# Reading a minibinder's interface with cytochrome b-c1 complex subunit 7

Our target is cytochrome b-c1 complex subunit 7 from Myida: MGILSRVVNSIPGLSGLIWRTAEFPKLGLMIHDLYCPIKSPVVKEAIKRLPERVAVERQLRISRAITLGMAHKHLPQEEWMTPEKNVPYMDEAIKQVEREMNLKAQLNEQIYSFKSSNLAISGSLKHALPPSK

Our starting design is a 91-residue minibinder: SEEDEKVAKISSLVKKAMRLLKRAENGEIGAGDEAAYDESMSLEAEFSKEVREVIEEAGDDDDDEEEEELAELLFSFFRPVLRRILRRILQ

The site is largely hydrophobic and lies near the target's N-terminus. Binder helix 1 runs along target I3, L4, V7, I11, L14 and L17, while its E3 and D4 form salt bridges with target R6. Helix 2 helps cover target I3 and L4. Helix 3 reaches target I18, F24 and I31, and its E67 hydrogen-bonds to the backbone at the start of the target's first helix.

Every structure and binding outcome here is computed rather than measured. We compare each variant with the baseline, the best design so far, and all mutations are in the binder.

## 1. K6M and E69G

Q: Would K6M with E69G leave the binder holding the target any differently from the starting design?

A: No, essentially no differently, by prediction. In helix 1, methionine rests against target I3 as lysine does. In helix 3, glycine gives up target I31 and only grazes Y35, while binder E72 gains a salt bridge to target K39. These changes may offset each other, and the starting design remains the baseline.

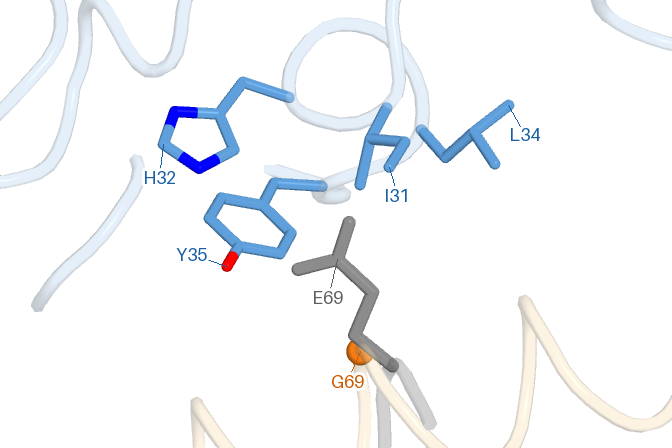
E69G is shown with target I31, H32, L34 and Y35, the old side chain in gray, the new residue in orange and the target's residues in blue. The close-ups each come from a single predicted structure, whose polar contacts are dashed; the text follows the consensus of the predictions, so the two can differ.

## 2. V14A and L70E

Q: Do V14A and L70E sacrifice binding strength?

A: No, predicted strength improves. Alanine in helix 1 nearly lets go of target I11 and L14, while glutamate in helix 3 keeps leucine's contacts with target L4 and S5. Elsewhere, binder E69 gains a hydrogen bond to target H32, and binder E65 meets target K95. The benefit may be indirect, and neither mutation can claim it alone. Both enter the baseline.

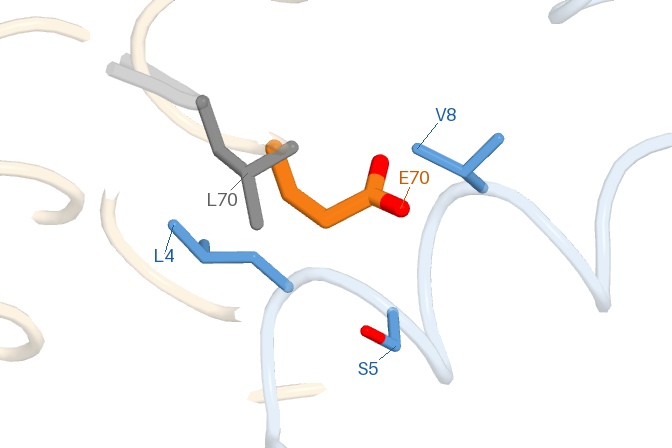
L70E is shown with target L4, S5 and V8.

## 3. E44L and V54Y

Q: What is the net effect on binding when the baseline takes on E44L and V54Y?

A: A large predicted loss. Both positions are in helix 2, where E44 only skims target S132 and V54 sits against target I3 and L4. The variant cannot be placed reliably on the target, so we have no new contacts to read. Tyrosine may be too bulky here, but E44L could also be responsible. We keep neither.

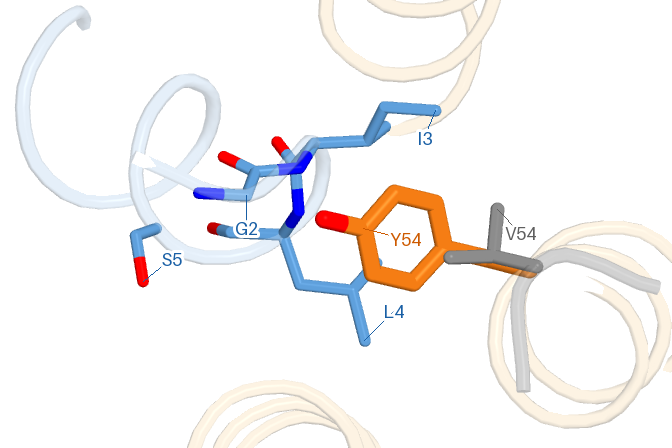
V54Y is laid onto the earlier design's pose, beside target G2, I3, L4 and S5.

## 4. K15R and E69M

Q: How would you characterise the impact of K15R and E69M on the bound state?

A: The modelled bound state is greatly stabilised. Arginine in helix 1 keeps lysine's contact with target I11. At position 69, glutamate hydrogen-bonds to target H32 but lies near the like-charged D91; methionine instead nestles against target I31, L34 and Y35. Trading repulsion for hydrophobic contact plausibly helps, though the pairing prevents us from assigning credit.

The pose also shifts. Binder E25 gains a salt bridge to target R20, and binder E65 leaves target K95 and E98 for S40 and V42. We carry both mutations forward.

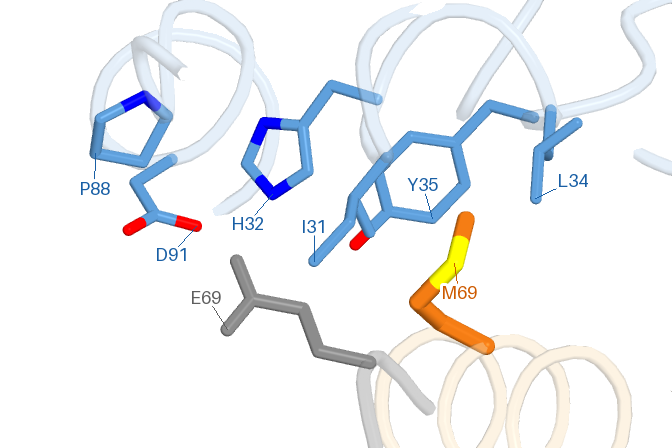
E69M is shown with target I31, H32, L34, Y35 and D91.

## 5. D62L and E67A

Q: Would D62L with E67A make the binder bind any differently from the baseline?

A: Yes, it is predicted to bind far more weakly. Leucine in the binder's loop finds target N102, but alanine loses E67's hydrogen bonds to the backbone of target I3 and L4. A carboxylate suits the exposed amides at a helix's start, so its removal may contribute in this pairing. Binder E25 also loses its bridge to target R20. The baseline stands.

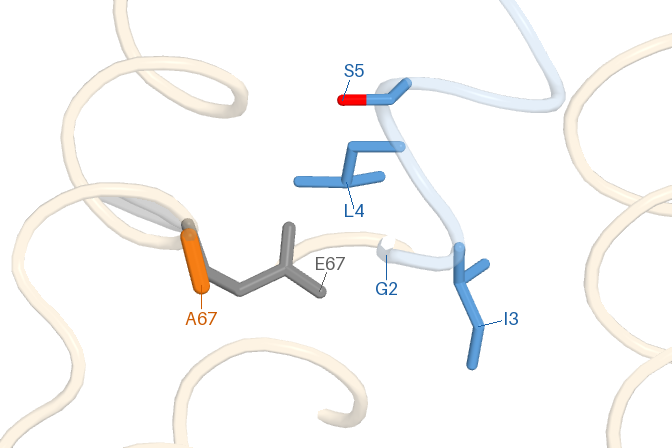
E67A is shown with target G2, I3, L4 and S5.

## 6. E67F and S76G

Q: Do E67F and S76G cost binding strength?

A: Yes, a great deal of predicted strength is sacrificed. Phenylalanine cannot make glutamate's hydrogen bonds and only brushes target I3 and L4. Glycine drops serine's contact with target F24 and may loosen helix 3. We cannot divide the blame from this variant, and neither mutation is kept.

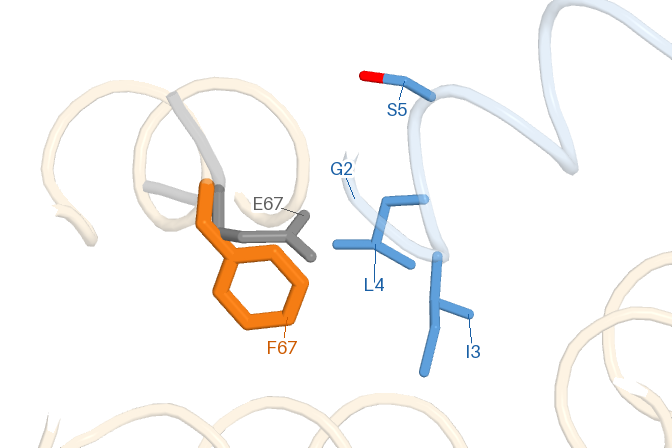
E67F is shown beside target G2, I3, L4 and S5.

## 7. I55Y and D62E

Q: What is the net effect of giving the baseline I55Y and D62E?

A: A net loss in predicted binding. I55 in helix 2 lightly touches target L4, whereas tyrosine makes no lasting contact. The loop glutamate just reaches target E98 and N102. Charge repulsion or disturbed packing within the binder is possible, but such faint contacts do not explain the result. The baseline is unchanged.

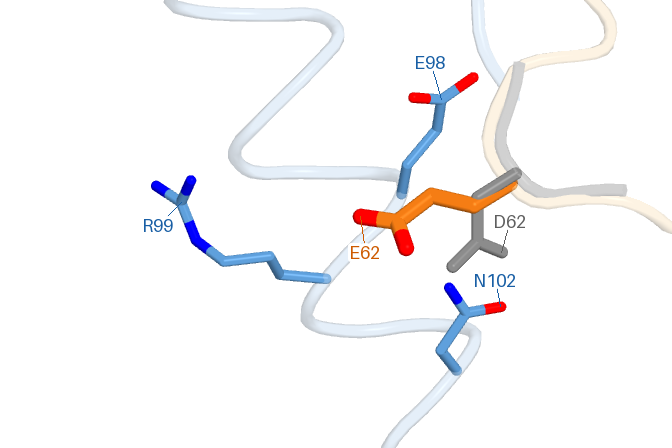
D62E is shown with target E98, R99 and N102.

## 8. D61E and P80G

Q: How would you describe what D61E and P80G do to the bound state?

A: The bound state is predicted to be stabilised. Loop position 61 has no steady target contact with either side chain. In helix 3, glycine makes less contact with target T21 than proline does, but binder L21 now meets that threonine, and binder R83 forms a salt bridge with target E23. Removing a proline may let the helix settle differently, although D61E could contribute. Both join the baseline.

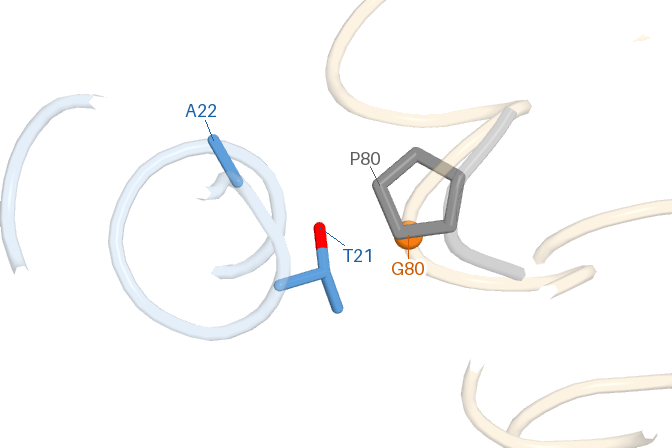
P80G is shown with target T21 and A22.

## 9. D63L and L73V

Q: Would D63L with L73V change how tightly the binder holds the target?

A: No, computed binding is essentially the same. The loop leucine picks up target K39, and valine in helix 3 retains contact with target F24 and I31, suggesting that a smaller hydrophobic residue can serve there. Binder E65 meanwhile loses its hydrogen bond to target S40. We stay with the baseline.

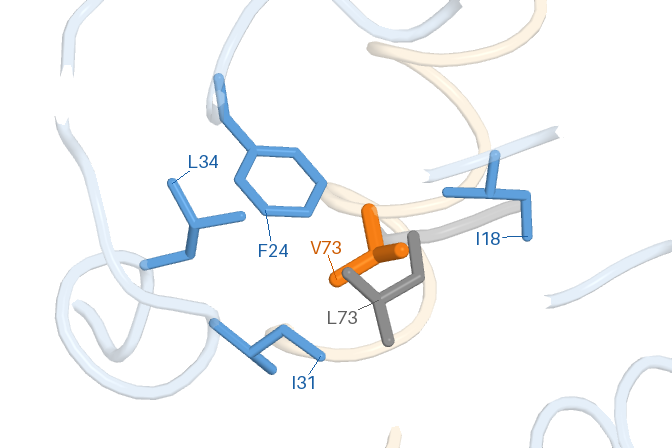
L73V is shown with target I18, F24, I31 and L34.

## 10. E65D and E67M

Q: Do E65D and E67M sacrifice binding strength?

A: Yes, predicted strength is sacrificed. Aspartate in helix 3 keeps the hydrogen bond to target S40, but exchanges target V42 and I94 for V43 and sits near the acidic E98. Methionine touches target L4 without glutamate's backbone hydrogen bonds. Either change could account for the loss, and both are set aside.

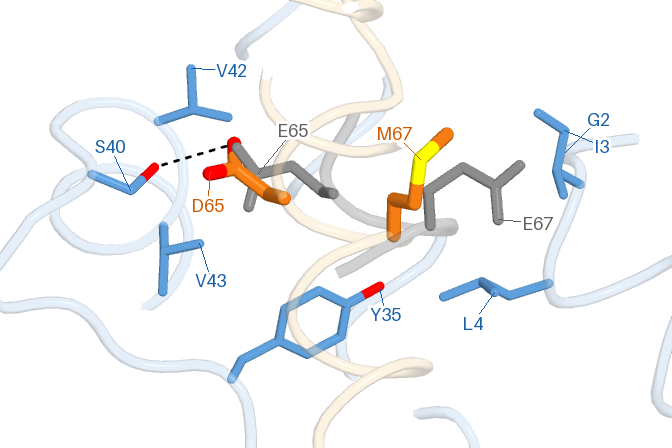
E65D and E67M are shown with target G2, I3, L4, S40, V42 and V43.

## 11. D63V and E70K

Q: What is the net effect on binding of D63V with E70K?

A: No appreciable net effect is predicted. Loop position 63 has no lasting target contact before or after. Lysine at 70 lies against target L4 and S5, as glutamate and leucine do, so this contact probably depends more on the side chain's carbon stem than on its charge. The baseline stays.

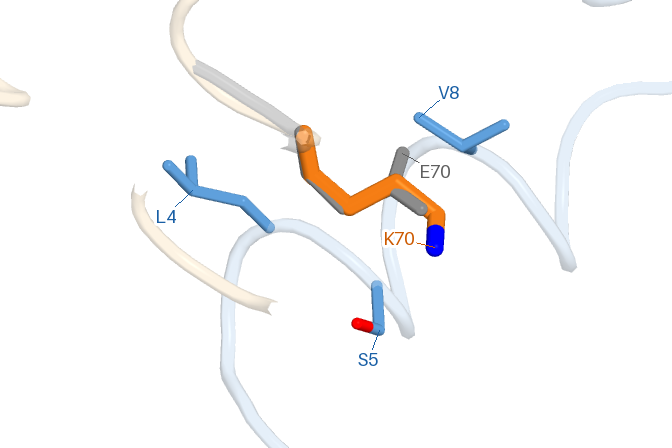
E70K is shown with target L4, S5 and V8.

## 12. V54H and E67F

Q: How would you characterise the impact of V54H and E67F on the bound state?

A: The modelled bound state is about as stable as before. Histidine retains only a trace of valine's contact with target I3. Phenylalanine loses the backbone hydrogen bonds but leans on target L4, which it only brushes in variant 6. Replacing E67 can thus be tolerated in some settings, though the contacts do not clearly show why. Neither mutation is adopted.

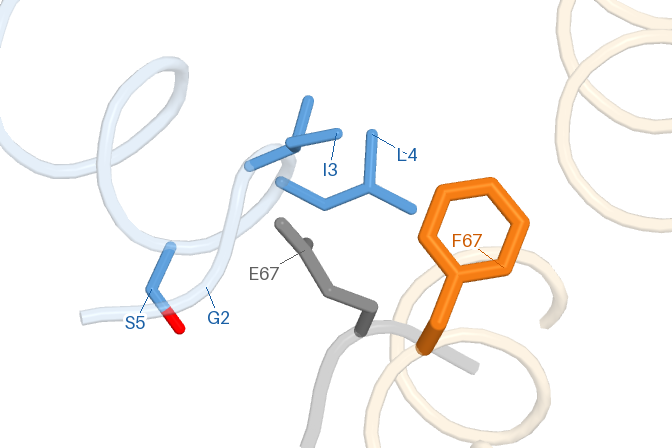
E67F is shown with target G2, I3, L4 and S5.

## 13. V7D and S76I

Q: Would V7D with S76I leave the binder binding any differently from the baseline?

A: Yes, far more weakly, by prediction. Binder V7 in helix 1 fits against target I3, R6 and V7. Aspartate trades those contacts for a salt bridge with target R6, while binder D4 loses its own bridge to that arginine. Isoleucine also gives up serine's contact with target A22. Putting charge into a hydrophobic patch is a likely cost, though not an isolated one. We keep neither.

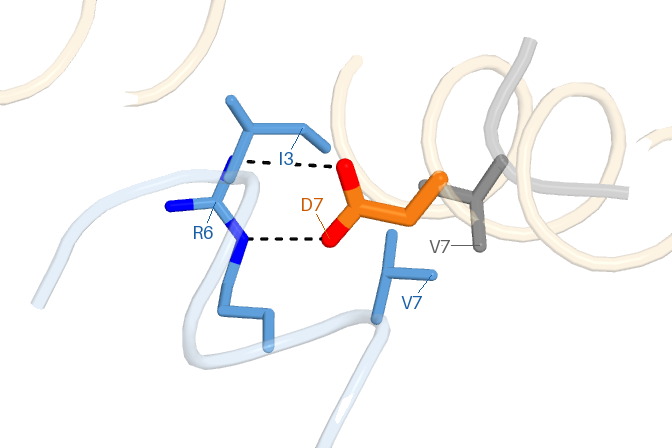
V7D is shown with target I3, R6 and V7.

## 14. E67A and R83P

Q: Do E67A and R83P give up binding strength?

A: Yes, predicted strength falls sharply. Alanine again loses the hydrogen bonds to the backbone of target I3 and L4. Proline removes the salt bridge to target E23 and may distort helix 3. That helix loses polar attachments at widely separated points, and either loss could matter. The baseline holds.

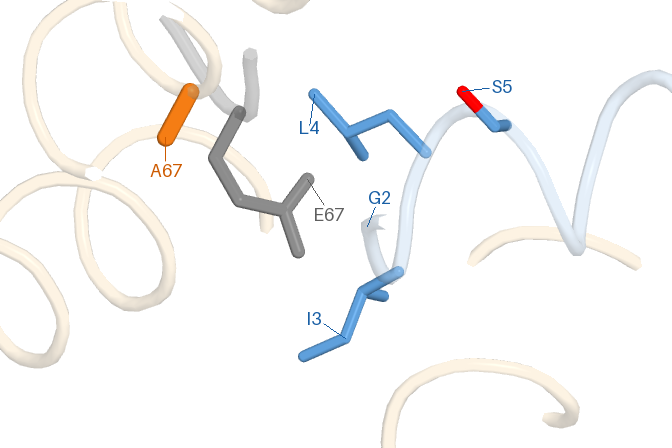
E67A is shown beside target G2, I3, L4 and S5.

## 15. D63S and E65K

Q: What is the net effect when the baseline becomes the D63S, E65K variant?

A: Essentially none on computed binding. The loop serine just grazes target E98. Lysine preserves the hydrogen bond to target S40 and the contacts with V42 and I94, and adds target Y35. Reach and hydrogen bonding seem to count for more than charge at position 65. We retain the baseline.

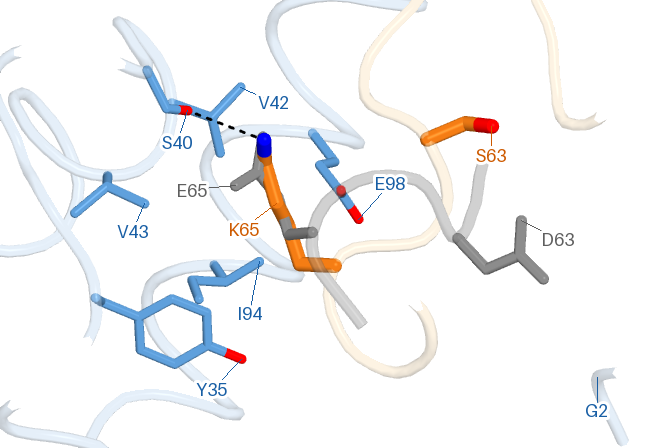
E65K and D63S are shown with target Y35, S40, V42, I94 and E98.

## 16. A14L and S76A

Q: How would you describe the effect of A14L and S76A on the bound state?

A: Its predicted stability is essentially unaltered. Leucine makes fuller contact with target I11, but binder R15 loses its contact there. Alanine at 76 eases away from target A22, while binder R84 gains a hydrogen bond to the backbone of target T21. Gains and losses appear to balance, and the baseline remains.

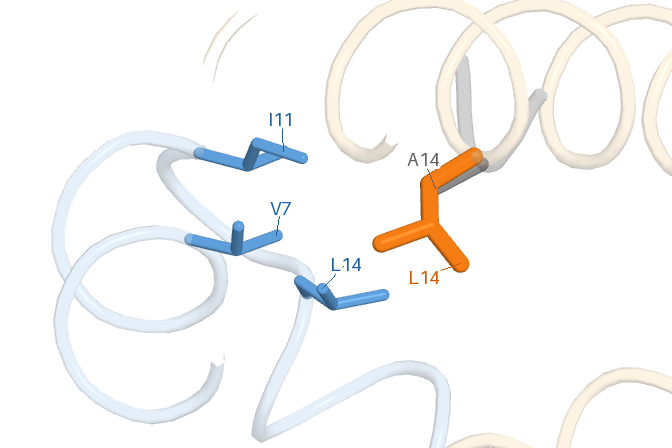
A14L is shown with target V7, I11 and L14.

## 17. E25K and A71L

Q: Would E25K with A71L alter how strongly the binder binds?

A: Yes, it is expected to bind much more weakly. Lysine in helix 1 loses the salt bridge to target R20, whose charge it now shares. Leucine in helix 3 gains contact with target L4, but binder V51 loses contact with that residue. Charge reversal, crowding or both may be responsible. Neither mutation goes forward.

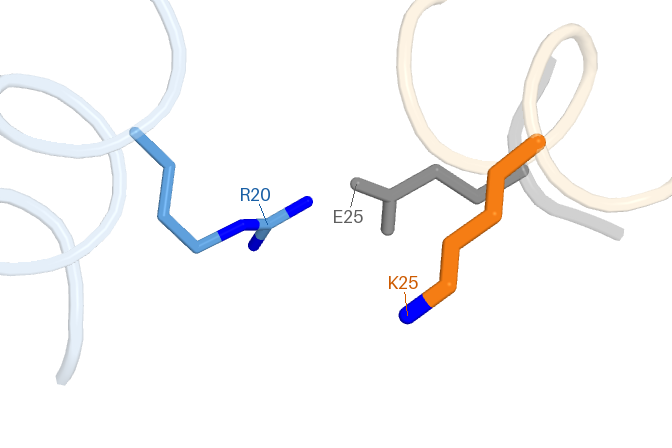
E25K is shown with target R20.

## 18. E67G and R83Y

Q: Do E67G and R83Y sacrifice binding strength?

A: Yes, the predicted sacrifice is large. Glycine loses the backbone hydrogen bonds and scarcely reaches target L4, while tyrosine offers no steady contact in place of the bridge to target E23. A new hydrogen bond from binder E70 to target S5 apparently cannot compensate. The baseline is kept.

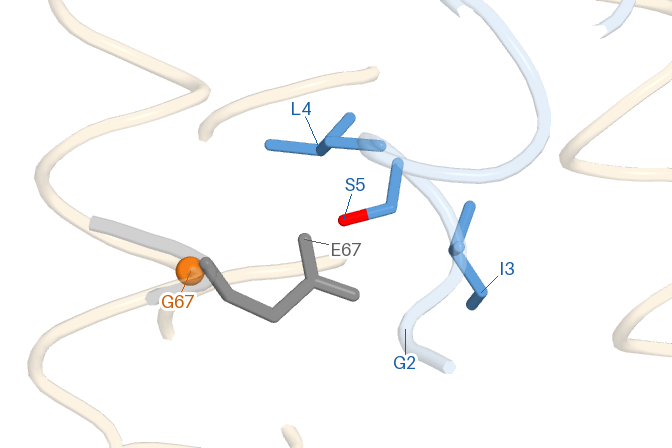
E67G is shown with target G2, I3, L4 and S5.

## What this target wants

The best design is variant 8, which carries V14A, K15R, D61E, E69M, L70E and P80G. It is predicted to bind far better than the starting design, with a confidently modelled interface.

Its sequence is: SEEDEKVAKISSLARKAMRLLKRAENGEIGAGDEAAYDESMSLEAEFSKEVREVIEEAGDEDDDEEEEMEAELLFSFFRGVLRRILRRILQ

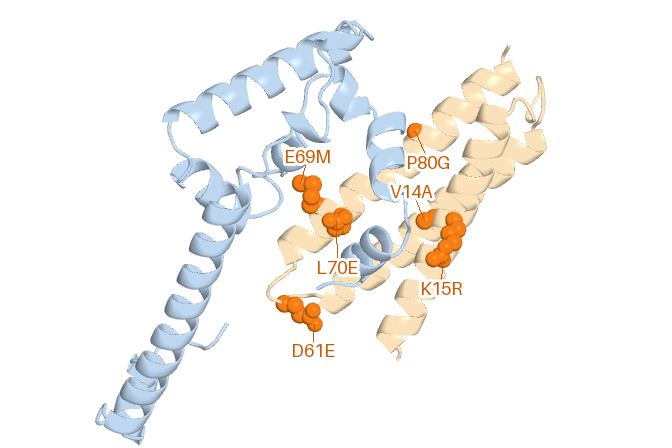
The whole final complex is shown with the target in pale blue, the binder in pale orange and the side chains that differ from the start as orange spheres.

The predictions favor hydrophobic cover for the target's N-terminal helices, supplied by binder V7, I10, M18, L21, V51, V54, L74 and F77, although most of these are never varied. They also favor a design with nonpolar residues at 69 and 73, against target F24, I31, L34 and Y35.

Around that surface, the favored design pairs opposite charges: binder E3 and D4 with target R6, binder E25 with target R20, and binder R83 with target E23. Glutamate is the safest choice at 67, facing the backbone of target I3 and L4. Every variant replacing it loses predicted binding except the one combining V54H and E67F. Binder positions 65 and 70 accept long side chains of either charge, 14 accepts alanine or leucine, and loop position 63 is permissive.

The predictions argue against charge at binder position 7, lysine at 25, tyrosine at 54 or 55, and giving up arginine at 83. Each of these warnings comes from paired mutations, so the share owed to any single residue remains an inference.